# Shaping a minibinder for a DUF2089 domain-containing protein

The target is a DUF2089 domain-containing protein from Lactobacillales.

Target sequence: MDWFVNLEREDQEFVKQLVIASGSLKQLAKIYQVSYPTVRMRLNTIIQKINFIEDNGANTFETKVMKLVIDEKLSLEVAKQIITDFREEQHE

Starting binder sequence: SNNLYNYYYANKFTNYVFYRDLDDDDDDDDDEFDSAVEELFREILSSGFTKQEALQAVLSILKDVFDDEEEYQELAAYAIRFFKRL

Predicted starting complex, target first:
Amino acid sequence: MDWFVNLEREDQEFVKQLVIASGSLKQLAKIYQVSYPTVRMRLNTIIQKINFIEDNGANTFETKVMKLVIDEKLSLEVAKQIITDFREEQHE
Amino acid sequence: SNNLYNYYYANKFTNYVFYRDLDDDDDDDDDEFDSAVEELFREILSSGFTKQEALQAVLSILKDVFDDEEEYQELAAYAIRFFKRL
């Protein structure tokens, strides 16, 4: 499972810029023109996404449905109904 | 589990904060995070979750996203106050 290719493009760019900045969040805050707590929060969110991808796999049915939501191809409301119905069939 | 939905909502929370970028000022940072917590509640409720499910999701997301315990506790307290007004 390749965590990097499963990140959104904006997150991939953030990781690249962090490496270019030699891990300096202060430098990254200046580059993105946001506050230091904001860039730190963004990094923590990316870390949680990486952990989720590695723990749950990028290719389950439910993760594929949620990718459609993230890509704005499907509403979250519809995705929730689909996932709920899928889970119910798995238990019957 | 709700980890799948928390992944989506953490992303929405982070994006909301970035779009409300303000110059360095502690008051400005507080406004960004507080507003983002309120919007997070609205989004979760609009997706058909109960108020209790929404509170649990918000608190879980805040704990994952903020690594400073004091920042987390302040925002969690705000989230609980907002929840009580719903």

All structures and binding outcomes here are computed predictions, not laboratory measurements.

## The binder's first helix and nearby loops

What is the predicted binding verdict on the binder mutant p.Asn3Phe + p.Val65Gln?

Strongly unfavorable, with no reliable pose. In the starting design, our first template, Asn3 only grazes the target's Phe52, while Val65 rests on target Met41 and hydrogen-bonds through its backbone to target Asn44. Polar glutamine may suit that methionine poorly, but either substitution could be responsible. Neither is kept.

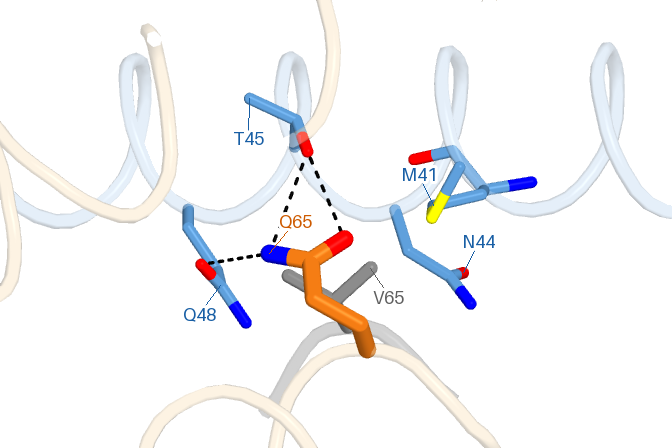
p.Val65Gln near target Met41, Asn44, Thr45 and Gln48, with the old side chain gray, the new one orange and target residues blue. The close-ups each come from a single predicted structure, whose polar contacts are dashed; some don't hold up in repeat predictions, and the text doesn't count them.

Is p.Leu4Val + p.Leu22Phe likely to make the binder stickier?

Yes, it is predicted to be stickier, and it becomes the template. Leu4 contacts the target's Phe52, Glu62, Met66 and Ile83; the smaller valine keeps only Glu62 and Met66. Loop position 22 makes no lasting contact either way. Elsewhere, binder Asn2 and Tyr19 gain hydrogen bonds to target Arg87 and Arg42, and binder Phe18 reaches target Phe14, while some other contacts lapse. The binder may settle differently, but neither substitution can be credited alone.

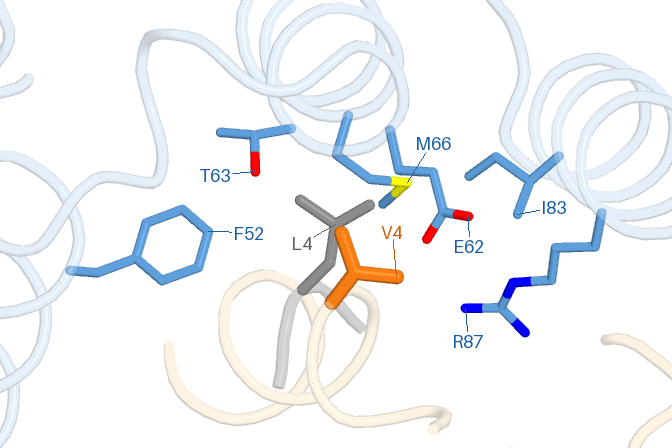
p.Leu4Val among target Phe52, Glu62, Met66 and Ile83.

Up, down or flat: where does modelled binding go after p.Ala10Ile?

Flat. In helix 1, Ala10 hardly reaches the target's Thr45, whereas the larger isoleucine packs against it. That added contact is apparently too little to matter on its own, and the template stays.

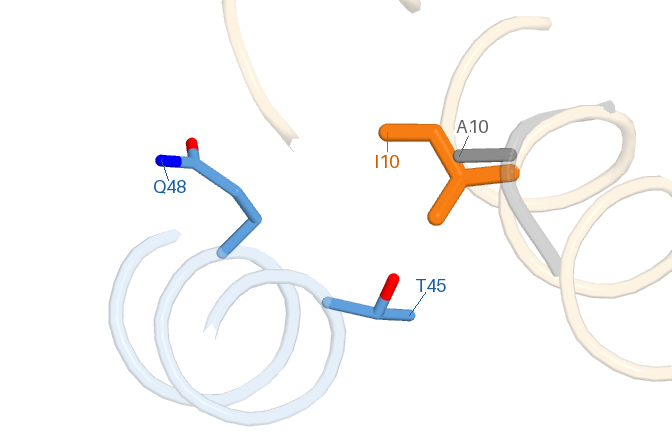
p.Ala10Ile beside target Thr45 and Gln48.

If we introduce p.Tyr5Glu + p.Phe49Asp, does predicted binding go down?

Yes, it drops steeply, leaving no convincing pose. The template's Tyr5 lies against the target's Met66, Leu76, Lys80 and Ile83, and its loop residue Phe49 also leans on Lys80. Acids might seem good partners for a lysine, but the aromatic rings probably supply nonpolar packing that carboxylates cannot replace. Both substitutions are dropped.

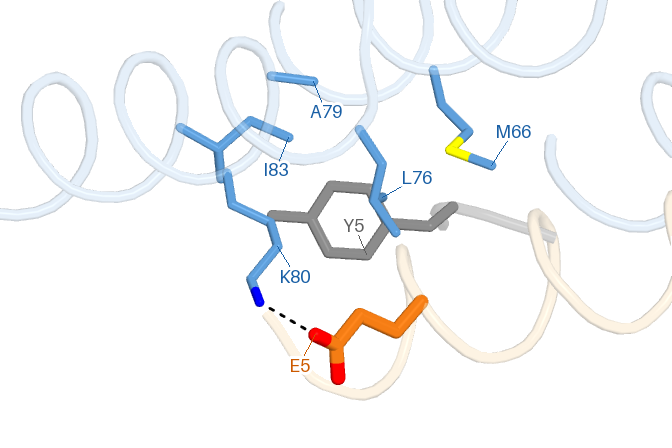
p.Tyr5Glu among target Met66, Leu76, Lys80 and Ile83.

## Around the target's Arg40, Met41 and Arg42

How does p.Asp64Lys + p.Glu71Leu compare with the template in predicted affinity?

It falls far short and is set aside. Lys64, in helix 3, trades the aspartate's contact with target Gln48 for a salt bridge to target Asp55. Leu71, in helix 4, cannot keep the glutamate's salt bridge to target Arg40, and binder Tyr7 loses target Lys49 and Ile70. Removing both acids may displace the binder at a cost the new bridge does not repay.

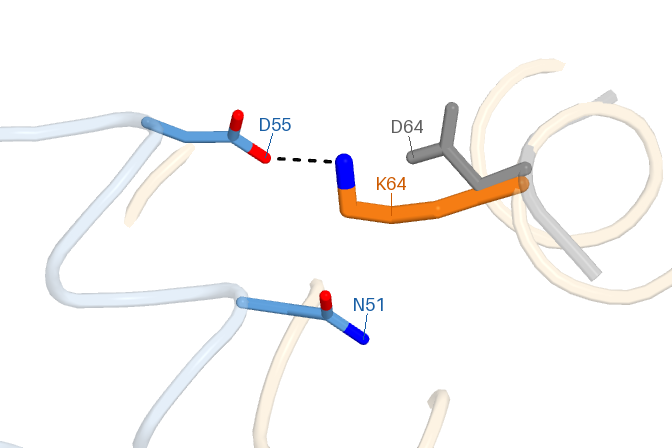
p.Asp64Lys near target Asn51 and Asp55, with the old binder laid onto the new pose.

What is the computed verdict on p.Tyr19Phe?

Unfavorable: binding is predicted to weaken, so tyrosine stays. Tyr19 hydrogen-bonds to the target's Arg42, while phenylalanine, the same ring without a hydroxyl, merely brushes it. This suggests that the arginine benefits from a polar partner.

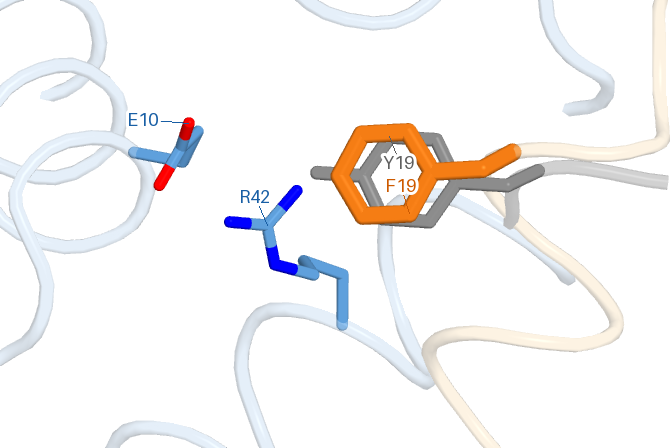
p.Tyr19Phe near target Glu10 and Arg42.

Is p.Phe13Tyr + p.Phe33Tyr expected to make the binder stickier?

No, it is likely unchanged, and the template stands. Either ring at binder position 13 rests on target Met41. In helix 2, Tyr33 exchanges the phenylalanine's packing on target Pro37 and Thr38 for hydrogen bonds to Thr38 and contact with Met41. Binder Asp21 gains hydrogen bonds while binder Tyr19 and Glu32 lose some, so gains and losses may cancel.

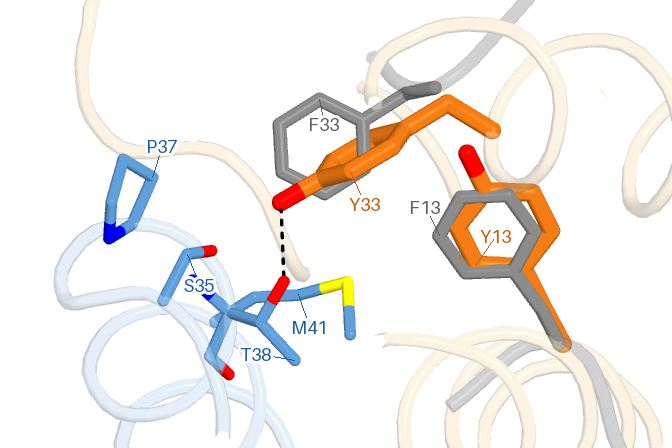
p.Phe13Tyr + p.Phe33Tyr beside target Ser35, Pro37, Thr38 and Met41.

Does modelled binding go up, go down or stay flat after p.Val17Lys?

Down, by a wide margin. Val17, in helix 1, sits against the target's Thr38 and Met41; lysine retains only Met41. A compact, nonpolar side chain seems to suit this spot better than a long, charged one, and valine remains.

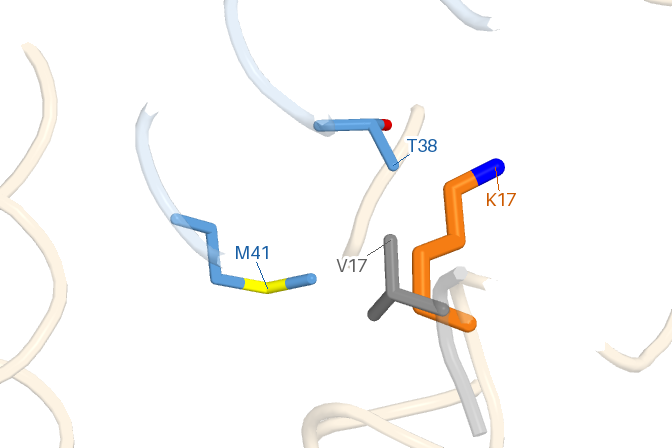
p.Val17Lys against target Thr38 and Met41.

## The middle of the binder's first helix and its second helix

Suppose we introduce p.Tyr9Leu + p.Asn11Thr: is binding predicted to fall?

Yes, sharply, and the mutant cannot be placed with confidence. The template's Tyr9 scarcely touches target Leu76, while its Asn11 hydrogen-bonds to target Glu8 and Lys49. Losing those bonds could matter, as could losing a ring that supports the binder's own fold; this pair cannot tell us which. The template is retained.

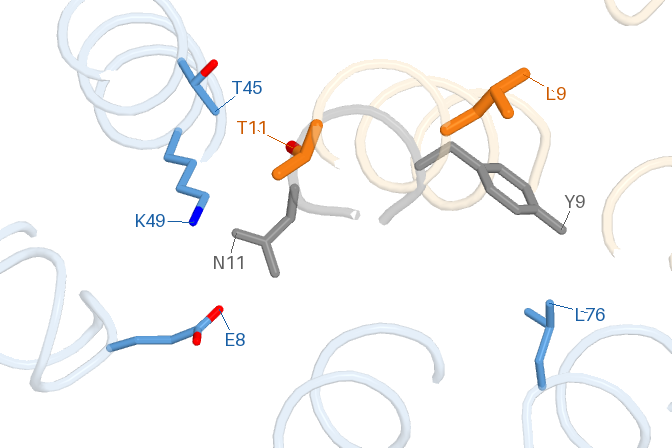
p.Tyr9Leu + p.Asn11Thr, laid onto the earlier pose, near target Glu8, Thr45, Lys49 and Leu76.

How does the computed affinity of p.Thr14Ile + p.Val17Phe compare with the template's?

It falls well below, with no dependable pose, and is discarded. Binder Thr14 nestles among the target's Met41, Arg42 and Thr45, hydrogen-bonding to the last, and binder Val17 follows one turn later. Both replacements are bulkier, and isoleucine has no hydroxyl, so crowding or a lost hydrogen bond could be at fault.

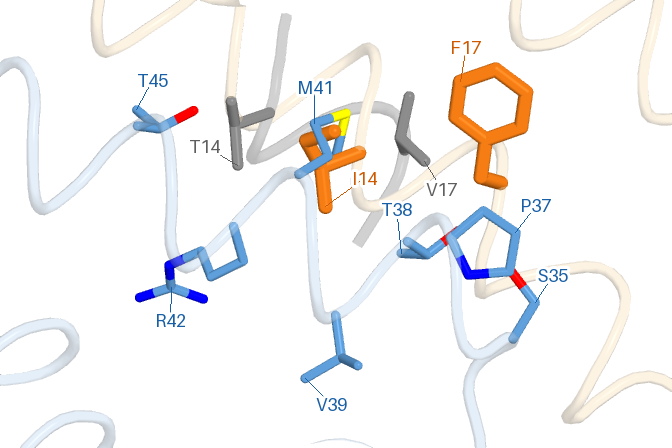
p.Thr14Ile + p.Val17Phe, laid onto the earlier pose, beside target Thr38, Met41, Arg42 and Thr45.

What verdict does the prediction give on p.Glu32Gln + p.Phe49Lys?

Strongly unfavorable, without a trustworthy pose, so neither is kept. Binder Glu32 hydrogen-bonds to the target's Ser35 and Thr38, which neutral glutamine might do less well. Lysine at binder position 49 would put a positive charge where a ring meets target Lys80. Both mutants lacking Phe49 fare badly in prediction, although each carries a second substitution.

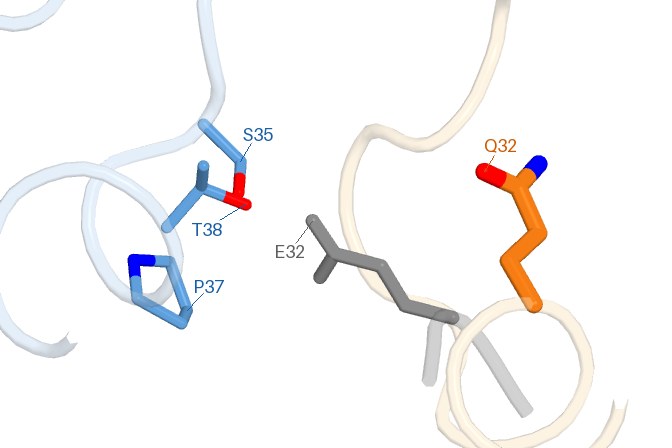
p.Glu32Gln, laid onto the earlier pose, near target Ser35, Pro37 and Thr38.

Is p.Ala10Ile + p.Asn11Thr likely to give a stickier binder?

Yes, it is modelled as stickier and becomes the template. Ile10 now packs against target Lys49 as well as Thr45. Thr11 keeps the hydrogen bond to Lys49 but gives up the one to target Glu8, which binder Tyr7 now engages. Since Ile10 alone makes no real difference, Thr11 appears to help, at least beside isoleucine. That also casts suspicion on p.Tyr9Leu in the earlier pairing.

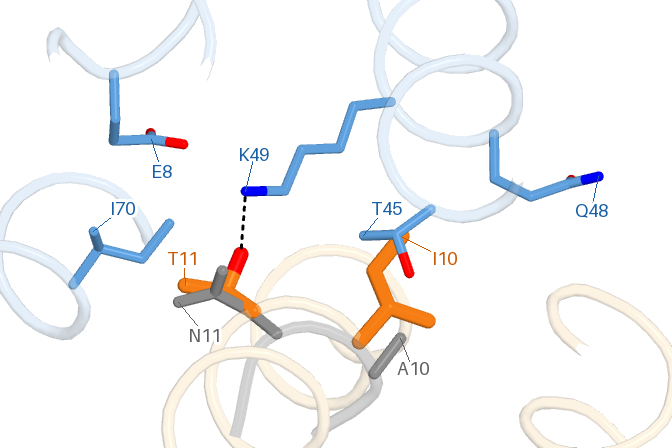
p.Ala10Ile + p.Asn11Thr near target Glu8, Thr45, Lys49 and Ile70.

## The patch at the target's Met66 and Lys80

Up, down or flat: what is predicted for binding after p.Tyr5Met?

Far down, with no credible pose, so Tyr5 stays. Methionine is hydrophobic, but its thin, flexible chain probably cannot cover the target's Met66, Leu76, Lys80 and Ile83 as a broad ring does. This lone substitution shows that position 5 matters in its own right.

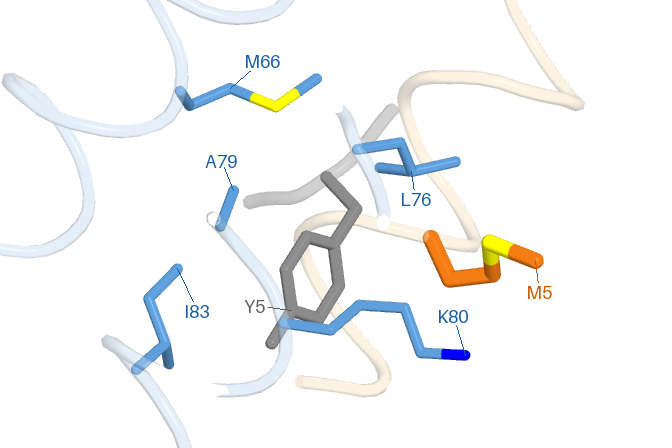
p.Tyr5Met among target Met66, Leu76, Lys80 and Ile83.

If we make p.Tyr5Arg + p.Ile10Leu, does computed binding go down?

Yes, it drops heavily, and the template holds. Of the tyrosine's partners, Arg5 keeps only target Lys80, bringing like charges together. Leu10 just skims target Thr45 and Gln48, losing the isoleucine's packing on Thr45 and Lys49. The missing ring is the likelier cause, given the other mutants at position 5, though leucine may contribute.

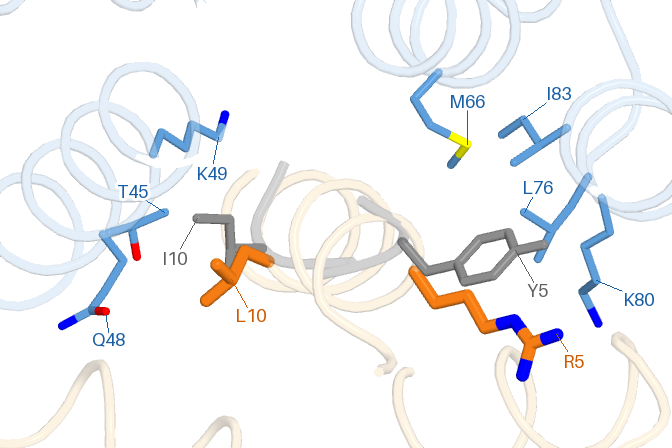
p.Tyr5Arg + p.Ile10Leu near target Thr45, Lys49, Met66, Leu76 and Lys80.

## The far end of the binder's first helix and the interface rim

How does p.Thr14Ser measure up to the template in expected affinity?

It outperforms the template and replaces it. Serine stays against the target's Met41 and Thr45, but its hydrogen bond goes to target Arg42, where threonine's went to Thr45. Binder Asn15 also bonds to Arg42, while binder Tyr19 lets go. Shedding a methyl group may let the helix fit closer to the arginine, consistent with the poor prediction for the mutant carrying bulkier Ile14.

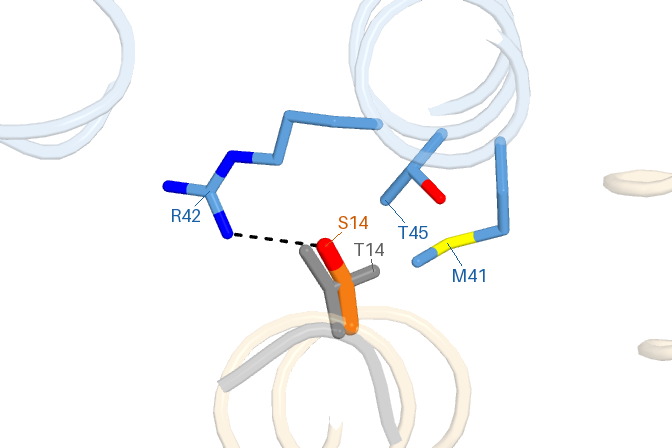
p.Thr14Ser among target Met41, Arg42 and Thr45.

What is the modelled binding verdict on p.Phe13His + p.Tyr19Ile?

Very unfavorable, with no well-defined pose, so both are rejected. Binder Phe13 rests on target Met41, and binder Tyr19 now lies against target Glu10. Histidine is smaller and more polar than either ring tolerated at position 13, and isoleucine lacks tyrosine's reach and hydroxyl. Either could account for the loss.

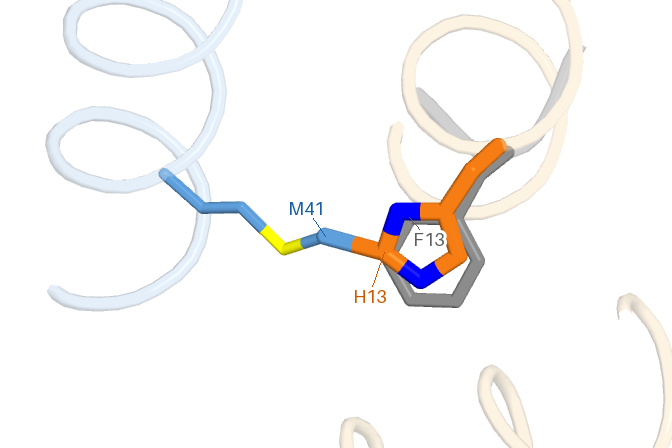
p.Phe13His beside target Met41.

Is p.Ser47Ala + p.Asp67Ser predicted to make the binder stickier?

No, it is likely unchanged, and the template stays. Ala47, in helix 2, keeps the serine's packing on target Leu76 and Glu77 but loses its hydrogen bond to the Glu77 backbone. Loop residue Ser67 exchanges the aspartate's salt bridge to target Arg40 for a hydrogen bond to target Asn44. These particular polar contacts seem replaceable.

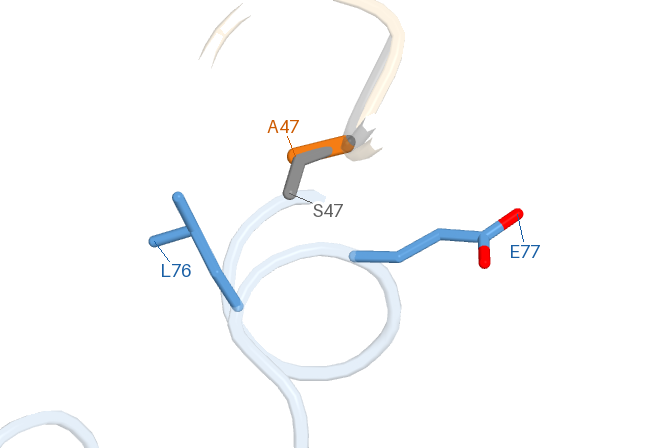
p.Ser47Ala beside target Leu76 and Glu77.

Is computed binding up, down or flat after p.Phe18Met + p.Phe83Ser?

Flat, so neither is adopted. Binder Met18 keeps the phenylalanine's contacts with target Tyr32, Val34 and Arg42 but loses target Phe14 and Thr38. Binder position 83, in helix 4, has no stable target contact before or after. A flexible hydrophobic chain apparently suffices at position 18.

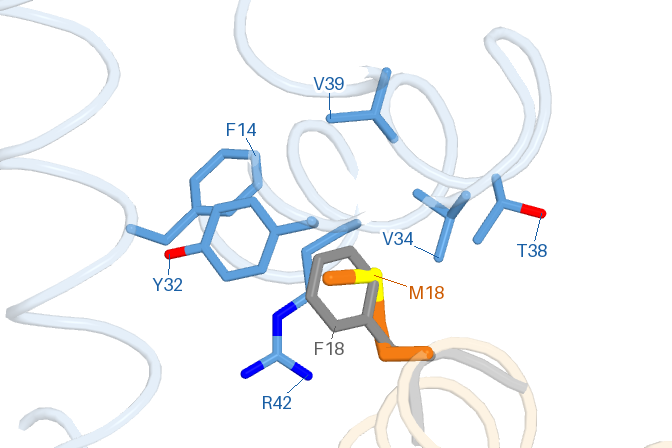
p.Phe18Met among target Phe14, Tyr32, Val34, Thr38 and Arg42.

## What this target wants from a binder

The best design carries p.Leu4Val + p.Ala10Ile + p.Asn11Thr + p.Thr14Ser + p.Leu22Phe. It is predicted to bind far better than the starting design, with a confidently modelled interface.

Final binder sequence: SNNVYNYYYITKFSNYVFYRDFDDDDDDDDDEFDSAVEELFREILSSGFTKQEALQAVLSILKDVFDDEEEYQELAAYAIRFFKRL

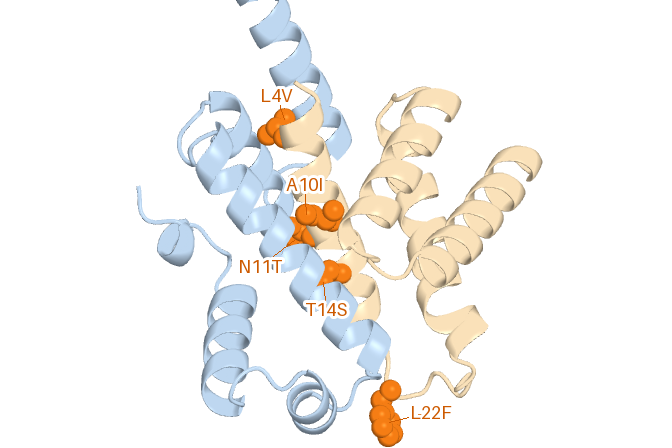
The whole final complex, with the target pale blue, the binder pale orange and side chains that differ from the start as orange spheres.

The predictions favor an interface carried mainly by the binder's first helix. At one end, Tyr5 supplies a broad ring for the target's Met66, Leu76, Lys80 and Ile83, flanked by binder Val4, Tyr7 and Tyr8. Midway, binder Ile10 and Thr11 together offer packing and a hydrogen bond to target Lys49. Further along, the target's Met41 and Arg42 appear to want phenylalanine or tyrosine at binder position 13, a small hydroxyl-bearing residue at 14 and a compact hydrophobe at 17. Position 18 accepts phenylalanine or methionine, and tyrosine is preferred at 19.

The predictions argue most directly against replacing the binder's Tyr5, putting lysine at 17 or removing the hydroxyl at 19. Paired substitutions suggest, less certainly, keeping binder Tyr9, Glu32, Phe49, Val65 and the acids at 64 and 71, and avoiding added bulk at 14 and 17.